This site on a PqqD family protein from Micrococcus poses a mixed chemical problem. Greasy side chains on its helices sit beside a loop with exposed backbone groups, and there are both acidic and basic residues around the edge. An antibody Fv has to cover the nonpolar surface without leaving polar groups stranded. Nothing here was measured: all structures and effects on binding came from structure prediction.

Target: MTSAELWTVSPTCAWVEIPQDNDVVVMSFADHQPLTLSPVGALIWSVLVEDRTSDESMLDPPLTPLSTGQIITEVAARVCEQPETVSDGVTAFLEQLERAGILSRSAPE

Starting Fv: VH: QVQLQQPGAELVKPGASVKLSCKASGYTYTNLETNWVKQRPGQGLEWIGNIVSNEGWIHYNEKFKNKATLTVDTSSSTAYMQLSSLTSDDSAVYYCANNEKGVIYWGQGTLVTVSA VL: DIVMTQAAPSVPVTPGESVSISCRSSKSFVDRNGQTRLYWFLQRPGQSPQLLIYRVSDRFSGVPDRFSGSGSGTAFTLRISRVEAEDVGVYYCLQTNYLHRTFGAGTKLELK

Modelled complex:
């Protein structure tokens, strides 16, 4: 419900995209077992890690933190649904991956 | 090979609730997507919803959002569907089907019979 | 919601014949990776559905090569060459590209 809080990938987490299957595999220090994301999970992840800089010369640009509302809006657009259709699922995904140490959020305070 | 264990049958009274289980084994990935499907006698397959075990994702067919509740116990690799406020229209076979990297494996189904 | 239509509710067949079963979607669908996740299942009498084809044309392990899938856009076909008695049952298509997964109504393959 806090529209100001921003989500980022935890600094203790790594991920890799597997080109053959377009899988996303995620690992954190808190969990030694890799997590292969589901198709919907991989889609949400792609929103989180998308390069949003306008600097084409930058290598490995930093991730842009996003609010829950921004993530819901972008996911809804990519699946061609209304935001309310995906809101609960996206929110639950973010909170679950936070509990797993994969995502973190910060209040702008 | 992925195998899904479901109880064979449940006999319940109108107005009651039932919680159906789907235990997965033989899978390669720890993050399981479980779909639930309804089939009334002589009828086709109707998708109820899905749940993804380690991601918190749940999505319901609008028709079932006030009838079905999906949960998962990741430690036992068991998905559950609770059906509430049962009526005779809920008498059907209920399948679980797991998607593992695009391959879909089916349980044997649970026959739910709602009778007075 | 995307609608999956199997126009023929049943197809009578004699063993040895070749048949085609069609499934049409109300709109085309691909995921962000360009994949169309169109499935075919067979449900034999008294049994749960079993996977035949995934991703339009990929045959599941152990499925005889007389089963083949094809199609693109909104039109998809399951072809069964040299039908055998064990092929009798109801064939369903399914799409999983959308969050709301939808089955076709099924096409029953019956012996004449």
């Amino acid at each position: 419900m806090t529209s100001a809080e921003l989500w980022t990938v935890s600094p203790t987490c790594a991920w890799v995209e597997i080109p053959q299957d377009n899988d996303v595999v995620v690992m954190s220090f808190a969990d030694h077992q890799p997590l292969t994301l589901s198709p919907v999970g991989a889609l949400i992840w792609s929103v989180l890690v998308e390069d949003r800089t306008s600097d084409e010369s930058m290598l490995d640009p930093p991730l842009t933190p996003l609010s829950t509302g921004q993530i819901i809006t972008e996911v809804a657009a990519r699946v061609c649904e209304q935001p309310e259709t995906v809101s609960d699922g996206v929110t639950a995904f973010l909170e679950q991956l936070e509990r797993a140490g994969i995502l973190s959020r910060s209040a702008p305070e | 090979q992925v195998q899904l264990q479901q109880p064979g049958a449940e006999l319940v009274k109108p107005g009651a609730s039932v919680k159906l289980s789907c235990k997965a084994s033989g899978y390669t990935y720890t993050n399981l997507e479980t779909n639930w499907v309804k089939q009334r006698p002589g009828q086709g397959l109707e998708w109820i919803g899905n749940i993804v075990s380690n991601e918190g994702w749940i999505h319901y067919n609008e028709k079932f959002k006030n009838k079905a509740t999906l949960t998962v116990d990741t430690s036992s690799s068991t998905a559950y569907m609770q059906l509430s406020s049962l009526t005779s229209d809920d008498s059907a076979v209920y399948y679980c089907a797991n998607n593992e990297k695009g391959v879909i494996y089916w349980g044997q189904g649970t026959l739910v019979t709602v009778s007075a | 919601d995307i609608v999956m239509t199997q126009a023929a509710p049943s197809v009578p067949v004699t063993p040895g014949e070749s048949v085609s079963i069609s499934c049409r979607s109300s709109k085309s669908f691909v995921d962000r990776n360009g994949q169309t996740r169109l499935y075919w299942f067979l449900q034999r009498p008294g049994q749960s559905p079993q996977l035949l084809i995934y991703r339009v044309s990929d045959r599941f392990s152990g499925v005889p090569d007389r089963f083949s899938g094809s199609g693109s856009g909104t039109a998809f076909t399951l072809r069964i060459s040299r039908v055998e008695a064990e092929d009798v049952g109801v064939y369903y298509c399914l799409q999983t590209n959308y969050l709301h997964r939808t089955f076709g109504a099924g096409t029953k393959l019956e012996l004449k």

H: and L: mark the antibody's heavy and light chains, each numbered sequentially, and unprefixed residues belong to the target. Each trial was compared with the parent, meaning the best design up to that point.

### Trial 1: H:N54H and H:E55K

The H:N54H/H:E55K variant's predicted grip on the target was far looser than before. In the parent's CDR-H2, H:Asn54 rested on Leu35, while H:Glu55 lay against Leu37, Ser38 and Phe93 and hydrogen-bonded to the backbone and side chain of Ser38. The variant had no reliable pose. Lysine cannot accept hydrogen bonds as a carboxylate does, but either mutation could have been responsible.

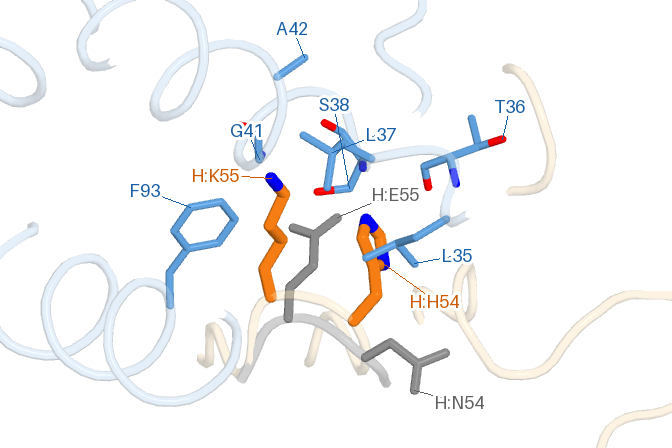
H:N54H and H:E55K overlaid on the parent's pose near Leu35, Ser38 and Phe93, with old side chains gray, new ones orange and target residues blue. Dashes in these pictures mark polar contacts in a single prediction; some don't hold up in repeat predictions, and the text doesn't count them.

### Trial 2: H:N31I

H:N31I was predicted to impair binding severely. H:Asn31, in CDR-H1, had touched Leu35 and hydrogen-bonded to the Thr36 backbone; with isoleucine, the Fv could not be placed with confidence. A hydrophobe might seem a good neighbor for leucine, but the amide's hydrogen bond apparently mattered more.

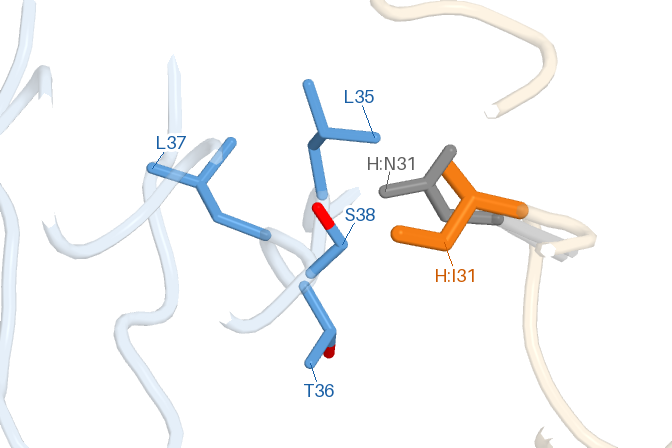
H:N31I beside Leu35 and Thr36.

### Trial 3: H:E55W and L:N33L

With H:E55W and L:N33L, binding was expected to be much poorer. No dependable pose emerged. Tryptophan replaced the carboxylate at Ser38 with a bulky ring, and leucine removed the CDR-L1 amide that had hydrogen-bonded to Asn22. Either polar loss could have contributed.

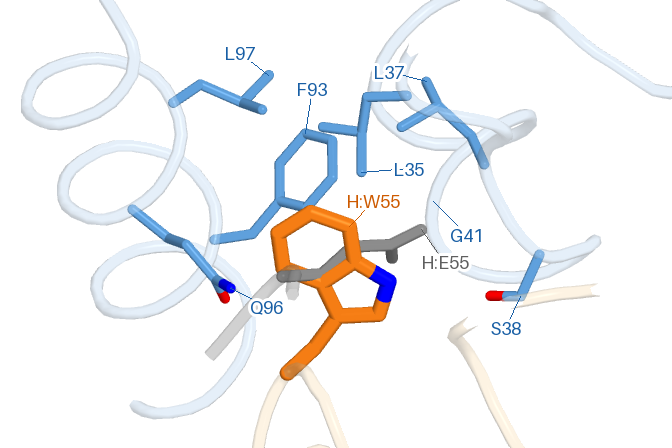
H:E55W near Leu37, Ser38 and Phe93.

### Trial 4: H:Y29R and H:G56F

The modelled grip of the H:Y29R/H:G56F variant was much weaker, and its placement was uncertain. H:Tyr29 had leaned on Thr36, and H:Gly56 had only grazed Ala92 and Gln96. Phenylalanine may have crowded that helix, though the new arginine could also have been at fault.

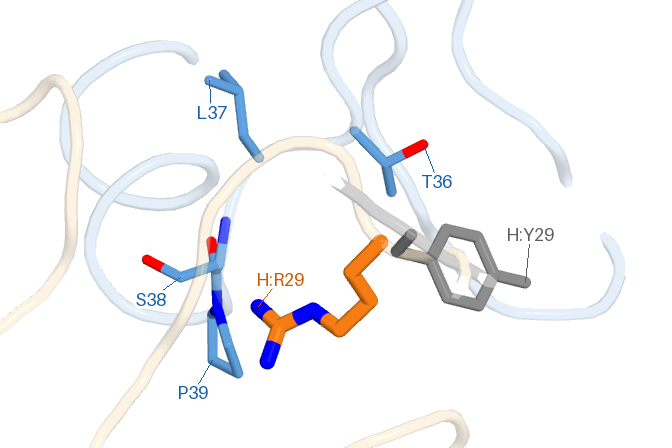
H:Y29R overlaid on the parent's pose beside Thr36.

### Trial 5: H:E55K and L:Y98R

H:E55K with L:Y98R was predicted to do serious harm to binding, and left no trustworthy pose. L:Tyr98, in CDR-L3, had made no lasting target contact. That made the charge reversal at Ser38, shared with trial 1, the likelier cause, although it was not isolated.

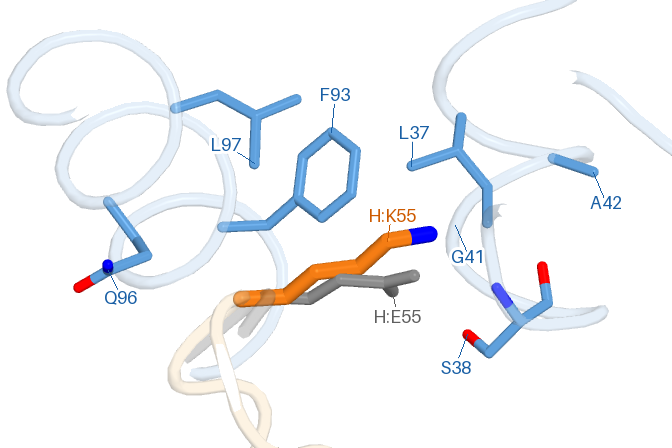
H:E55K overlaid on the parent's pose near Leu37, Ser38 and Phe93.

### Trial 6: H:V52Q and H:K101R

After H:V52Q and H:K101R, binding was expected to be far poorer. H:Val52 had sat against Ser38, and H:Lys101 in CDR-H3 had formed salt bridges with Asp21 and Asp23. Arginine kept the charge, so the longer, polar glutamine was a reasonable suspect, but without a credible pose this remained a guess.

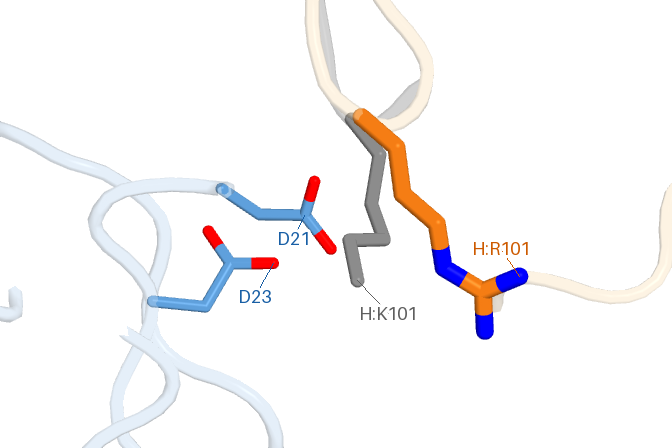
H:K101R near Asp21 and Asp23.

### Trial 7: H:N54G

The H:N54G variant's predicted hold was looser than the parent's. Glycine gave up the Leu35 contact and merely brushed Gln96 and Leu97. H:Asn31 also lost its hydrogen bond to Thr36, and L:Arg32 came close to the like-charged Arg78. The asparagine may therefore have helped seat neighboring loops.

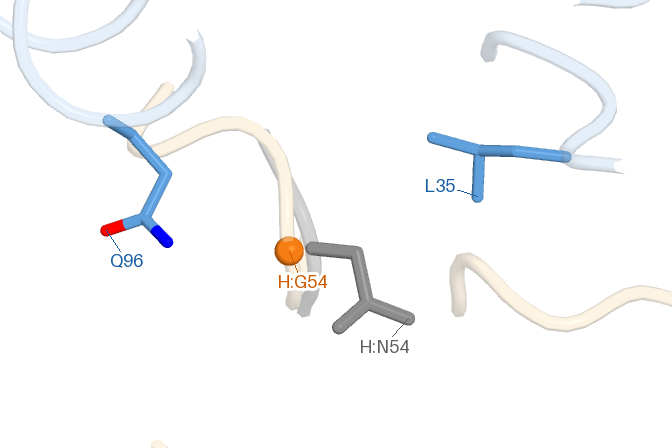
H:N54G near Leu35 and Gln96.

### Trial 8: H:Y29N and L:N33R

H:Y29N with L:N33R was predicted to improve binding, and this variant became the parent. H:Asn29 kept the Thr36 contact and added a hydrogen bond to its backbone, while L:Arg33 touched and hydrogen-bonded to Asn22 as asparagine had. The extra backbone bond was a plausible explanation, though neither mutation was tested alone. The gain came even though H:Lys101 lost both salt bridges and L:Arg32 approached Arg78.

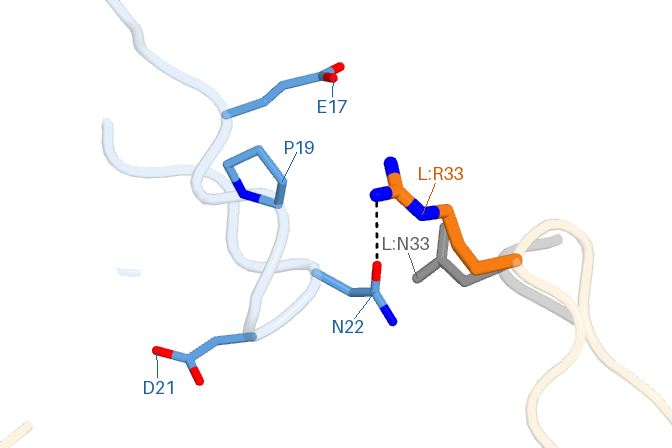
L:N33R beside Asn22, with Glu17 and Asp21 nearby.

### Trial 9: H:E55L

With H:E55L alone, binding was expected to be much worse, and no convincing pose was found. Leucine could in principle have matched Leu37 and Phe93, but its side chain could not hydrogen-bond to Ser38. Together with the lysine and tryptophan variants, this suggested that the position needed an acceptor.

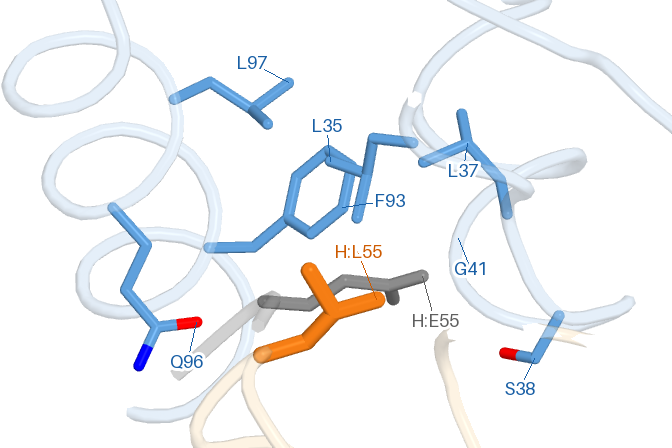
H:E55L among Leu37, Ser38 and Phe93.

### Trial 10: H:V52P and L:R33Q

The H:V52P/L:R33Q variant's computed grip was far looser, with its position unresolved. Glutamine could in principle still have bonded to Asn22, whereas proline in place of the valine at Ser38 may have distorted CDR-H2. The two effects could not be separated.

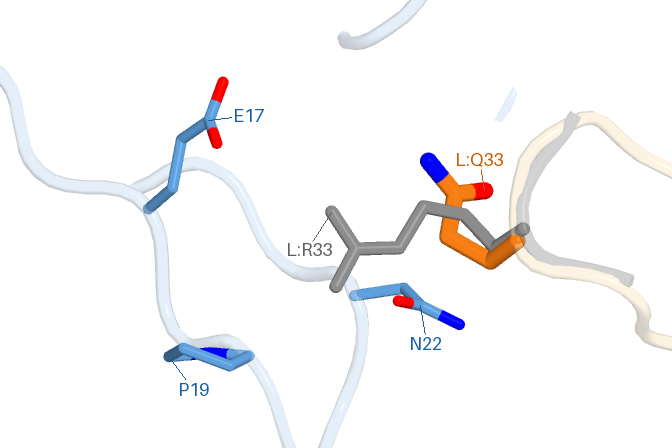
L:R33Q overlaid on the parent's pose near Pro19 and Asn22.

### Trial 11: H:T30N and L:R33H

H:T30N and L:R33H together were predicted to strengthen binding, and both were carried forward. H:Thr30 had no stable target contact, and asparagine just reached Gln33 and Pro34. L:His33 stayed against Asn22 but lacked arginine's hydrogen bond. These contacts did not explain the gain.

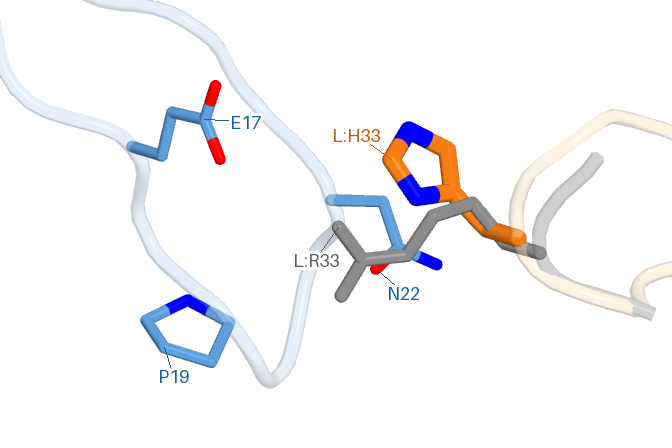
L:R33H near Pro19 and Asn22.

### Trial 12: H:N30Y and H:N31L

With H:N30Y and H:N31L, binding was expected to be far poorer, and the docking became uncertain. Tyrosine added bulk where asparagine had skimmed Gln33 and Pro34. Leucine, like isoleucine earlier, removed the amide that bonded to the Thr36 backbone, which may have been enough by itself.

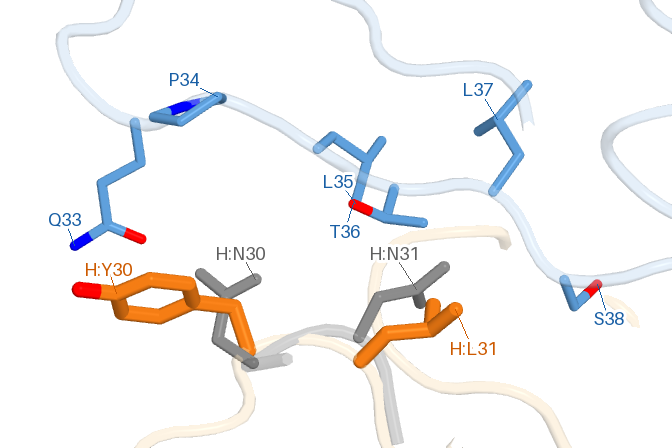
H:N30Y and H:N31L along the loop from Gln33 to Ser38.

### Trial 13: H:G56I

The H:G56I variant's predicted grip was much looser, with no reliable pose. Glycine's faint contact with Ala92 and Gln96 evidently did not mean there was room to fill. As with phenylalanine, a large side chain may have hit the helix or strained a loop shape that needed glycine.

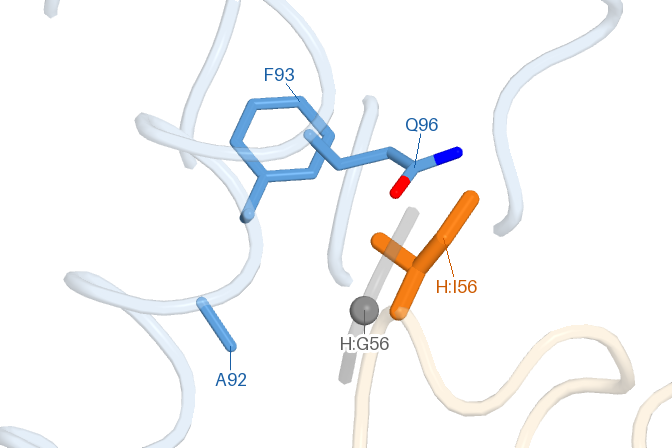
H:G56I facing Ala92, Phe93 and Gln96.

### Trial 14: H:N30A

H:N30A made little difference to predicted binding, so the parent was kept. Alanine lost the light contact with Gln33 and Pro34, while H:Asn29 settled more closely on Thr36. The amide at H:30 thus seemed dispensable, hinting that it was not the main source of the gain in trial 11.

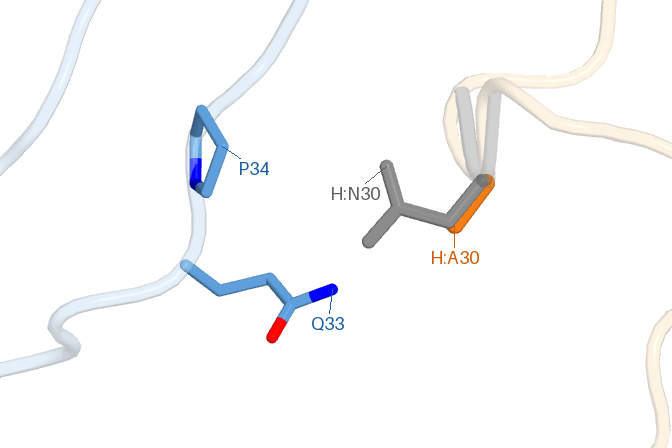
H:N30A near Gln33 and Pro34.

### Trial 15: H:N31G

With H:N31G, binding was expected to be far weaker. Glycine scarcely reached Leu35 and Thr36, and the backbone hydrogen bond was gone. H:Asn30 picked up a bond to the Pro34 backbone and contact with Leu35, and H:Asn29 pressed on Thr36, but these did not compensate. Since both glycine and larger hydrophobes fared badly, the amide itself appeared to matter.

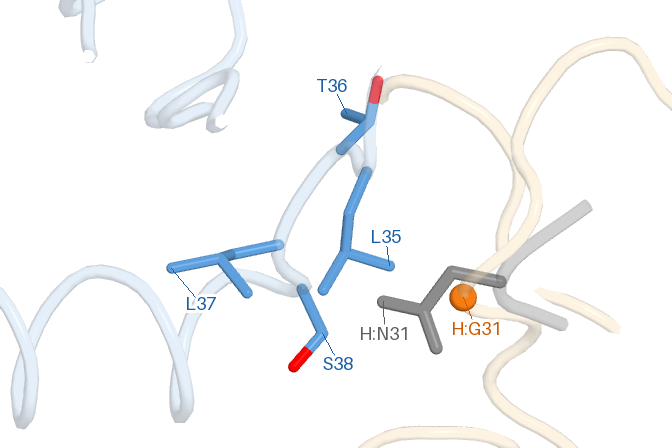
H:N31G beside Leu35 and Thr36.

### Trial 16: L:R32Y

The L:R32Y variant's modelled grip was tighter than before, and the mutation was kept. L:Arg32 had hydrogen-bonded to the Ala42 backbone and touched Leu43. Tyrosine traded those contacts for packing against Arg78, and H:Asn29 again moved snugly onto Thr36. The likely benefit was replacing a positive charge near Arg78 with a neutral ring, which is a good partner for arginine.

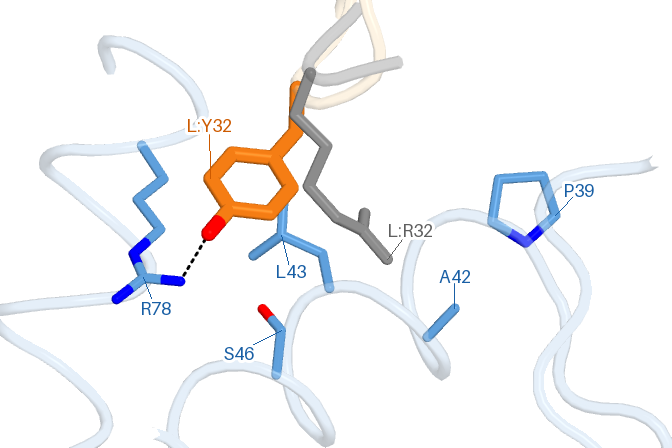
L:R32Y near Ala42, Leu43 and Arg78.

### The final design

The variant from trial 16 was the best overall, carrying H:Y29N, H:T30N, L:R32Y and L:N33H. Its interface was modelled with confidence, and it was predicted to bind far better than the starting Fv.

Final Fv: VH: QVQLQQPGAELVKPGASVKLSCKASGYTNNNLETNWVKQRPGQGLEWIGNIVSNEGWIHYNEKFKNKATLTVDTSSSTAYMQLSSLTSDDSAVYYCANNEKGVIYWGQGTLVTVSA VL: DIVMTQAAPSVPVTPGESVSISCRSSKSFVDYHGQTRLYWFLQRPGQSPQLLIYRVSDRFSGVPDRFSGSGSGTAFTLRISRVEAEDVGVYYCLQTNYLHRTFGAGTKLELK

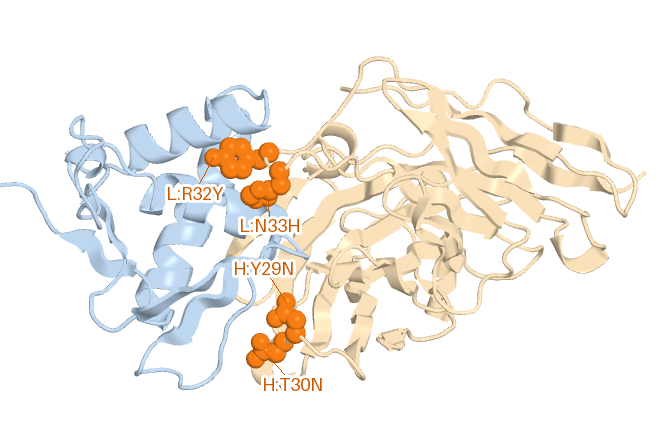
The final complex, with the target pale blue, the Fv pale orange and side chains that differ from the start as orange spheres.

### What this target wants

The predictions favored precise hydrogen bonding to the Leu35 to Ser38 loop: asparagine at H:31 for the Thr36 backbone, glutamate at H:55 for Ser38, and probably asparagine at H:29. Around these, they favored keeping H:Asn54 on Leu35, glycine at H:56 and, on weaker evidence, compact H:Val52. H:Trp57 covered Val40, Ile44, Gly89 and Val90, though it was never varied.

On the light chain, the predictions favored a neutral aromatic at L:32 against Arg78 and accepted histidine at L:33 beside Asn22. L:Arg37 on Pro39 and L:Leu99 on Val79 completed the interface. H:30 tolerated alanine, and the H:Lys101 salt bridges appeared dispensable.

The changes to avoid, by these predictions, were hydrophobes at H:31 or H:55, glycine at H:31 or H:54, bulk at H:56, and probably positive charge at H:55 or next to Arg78.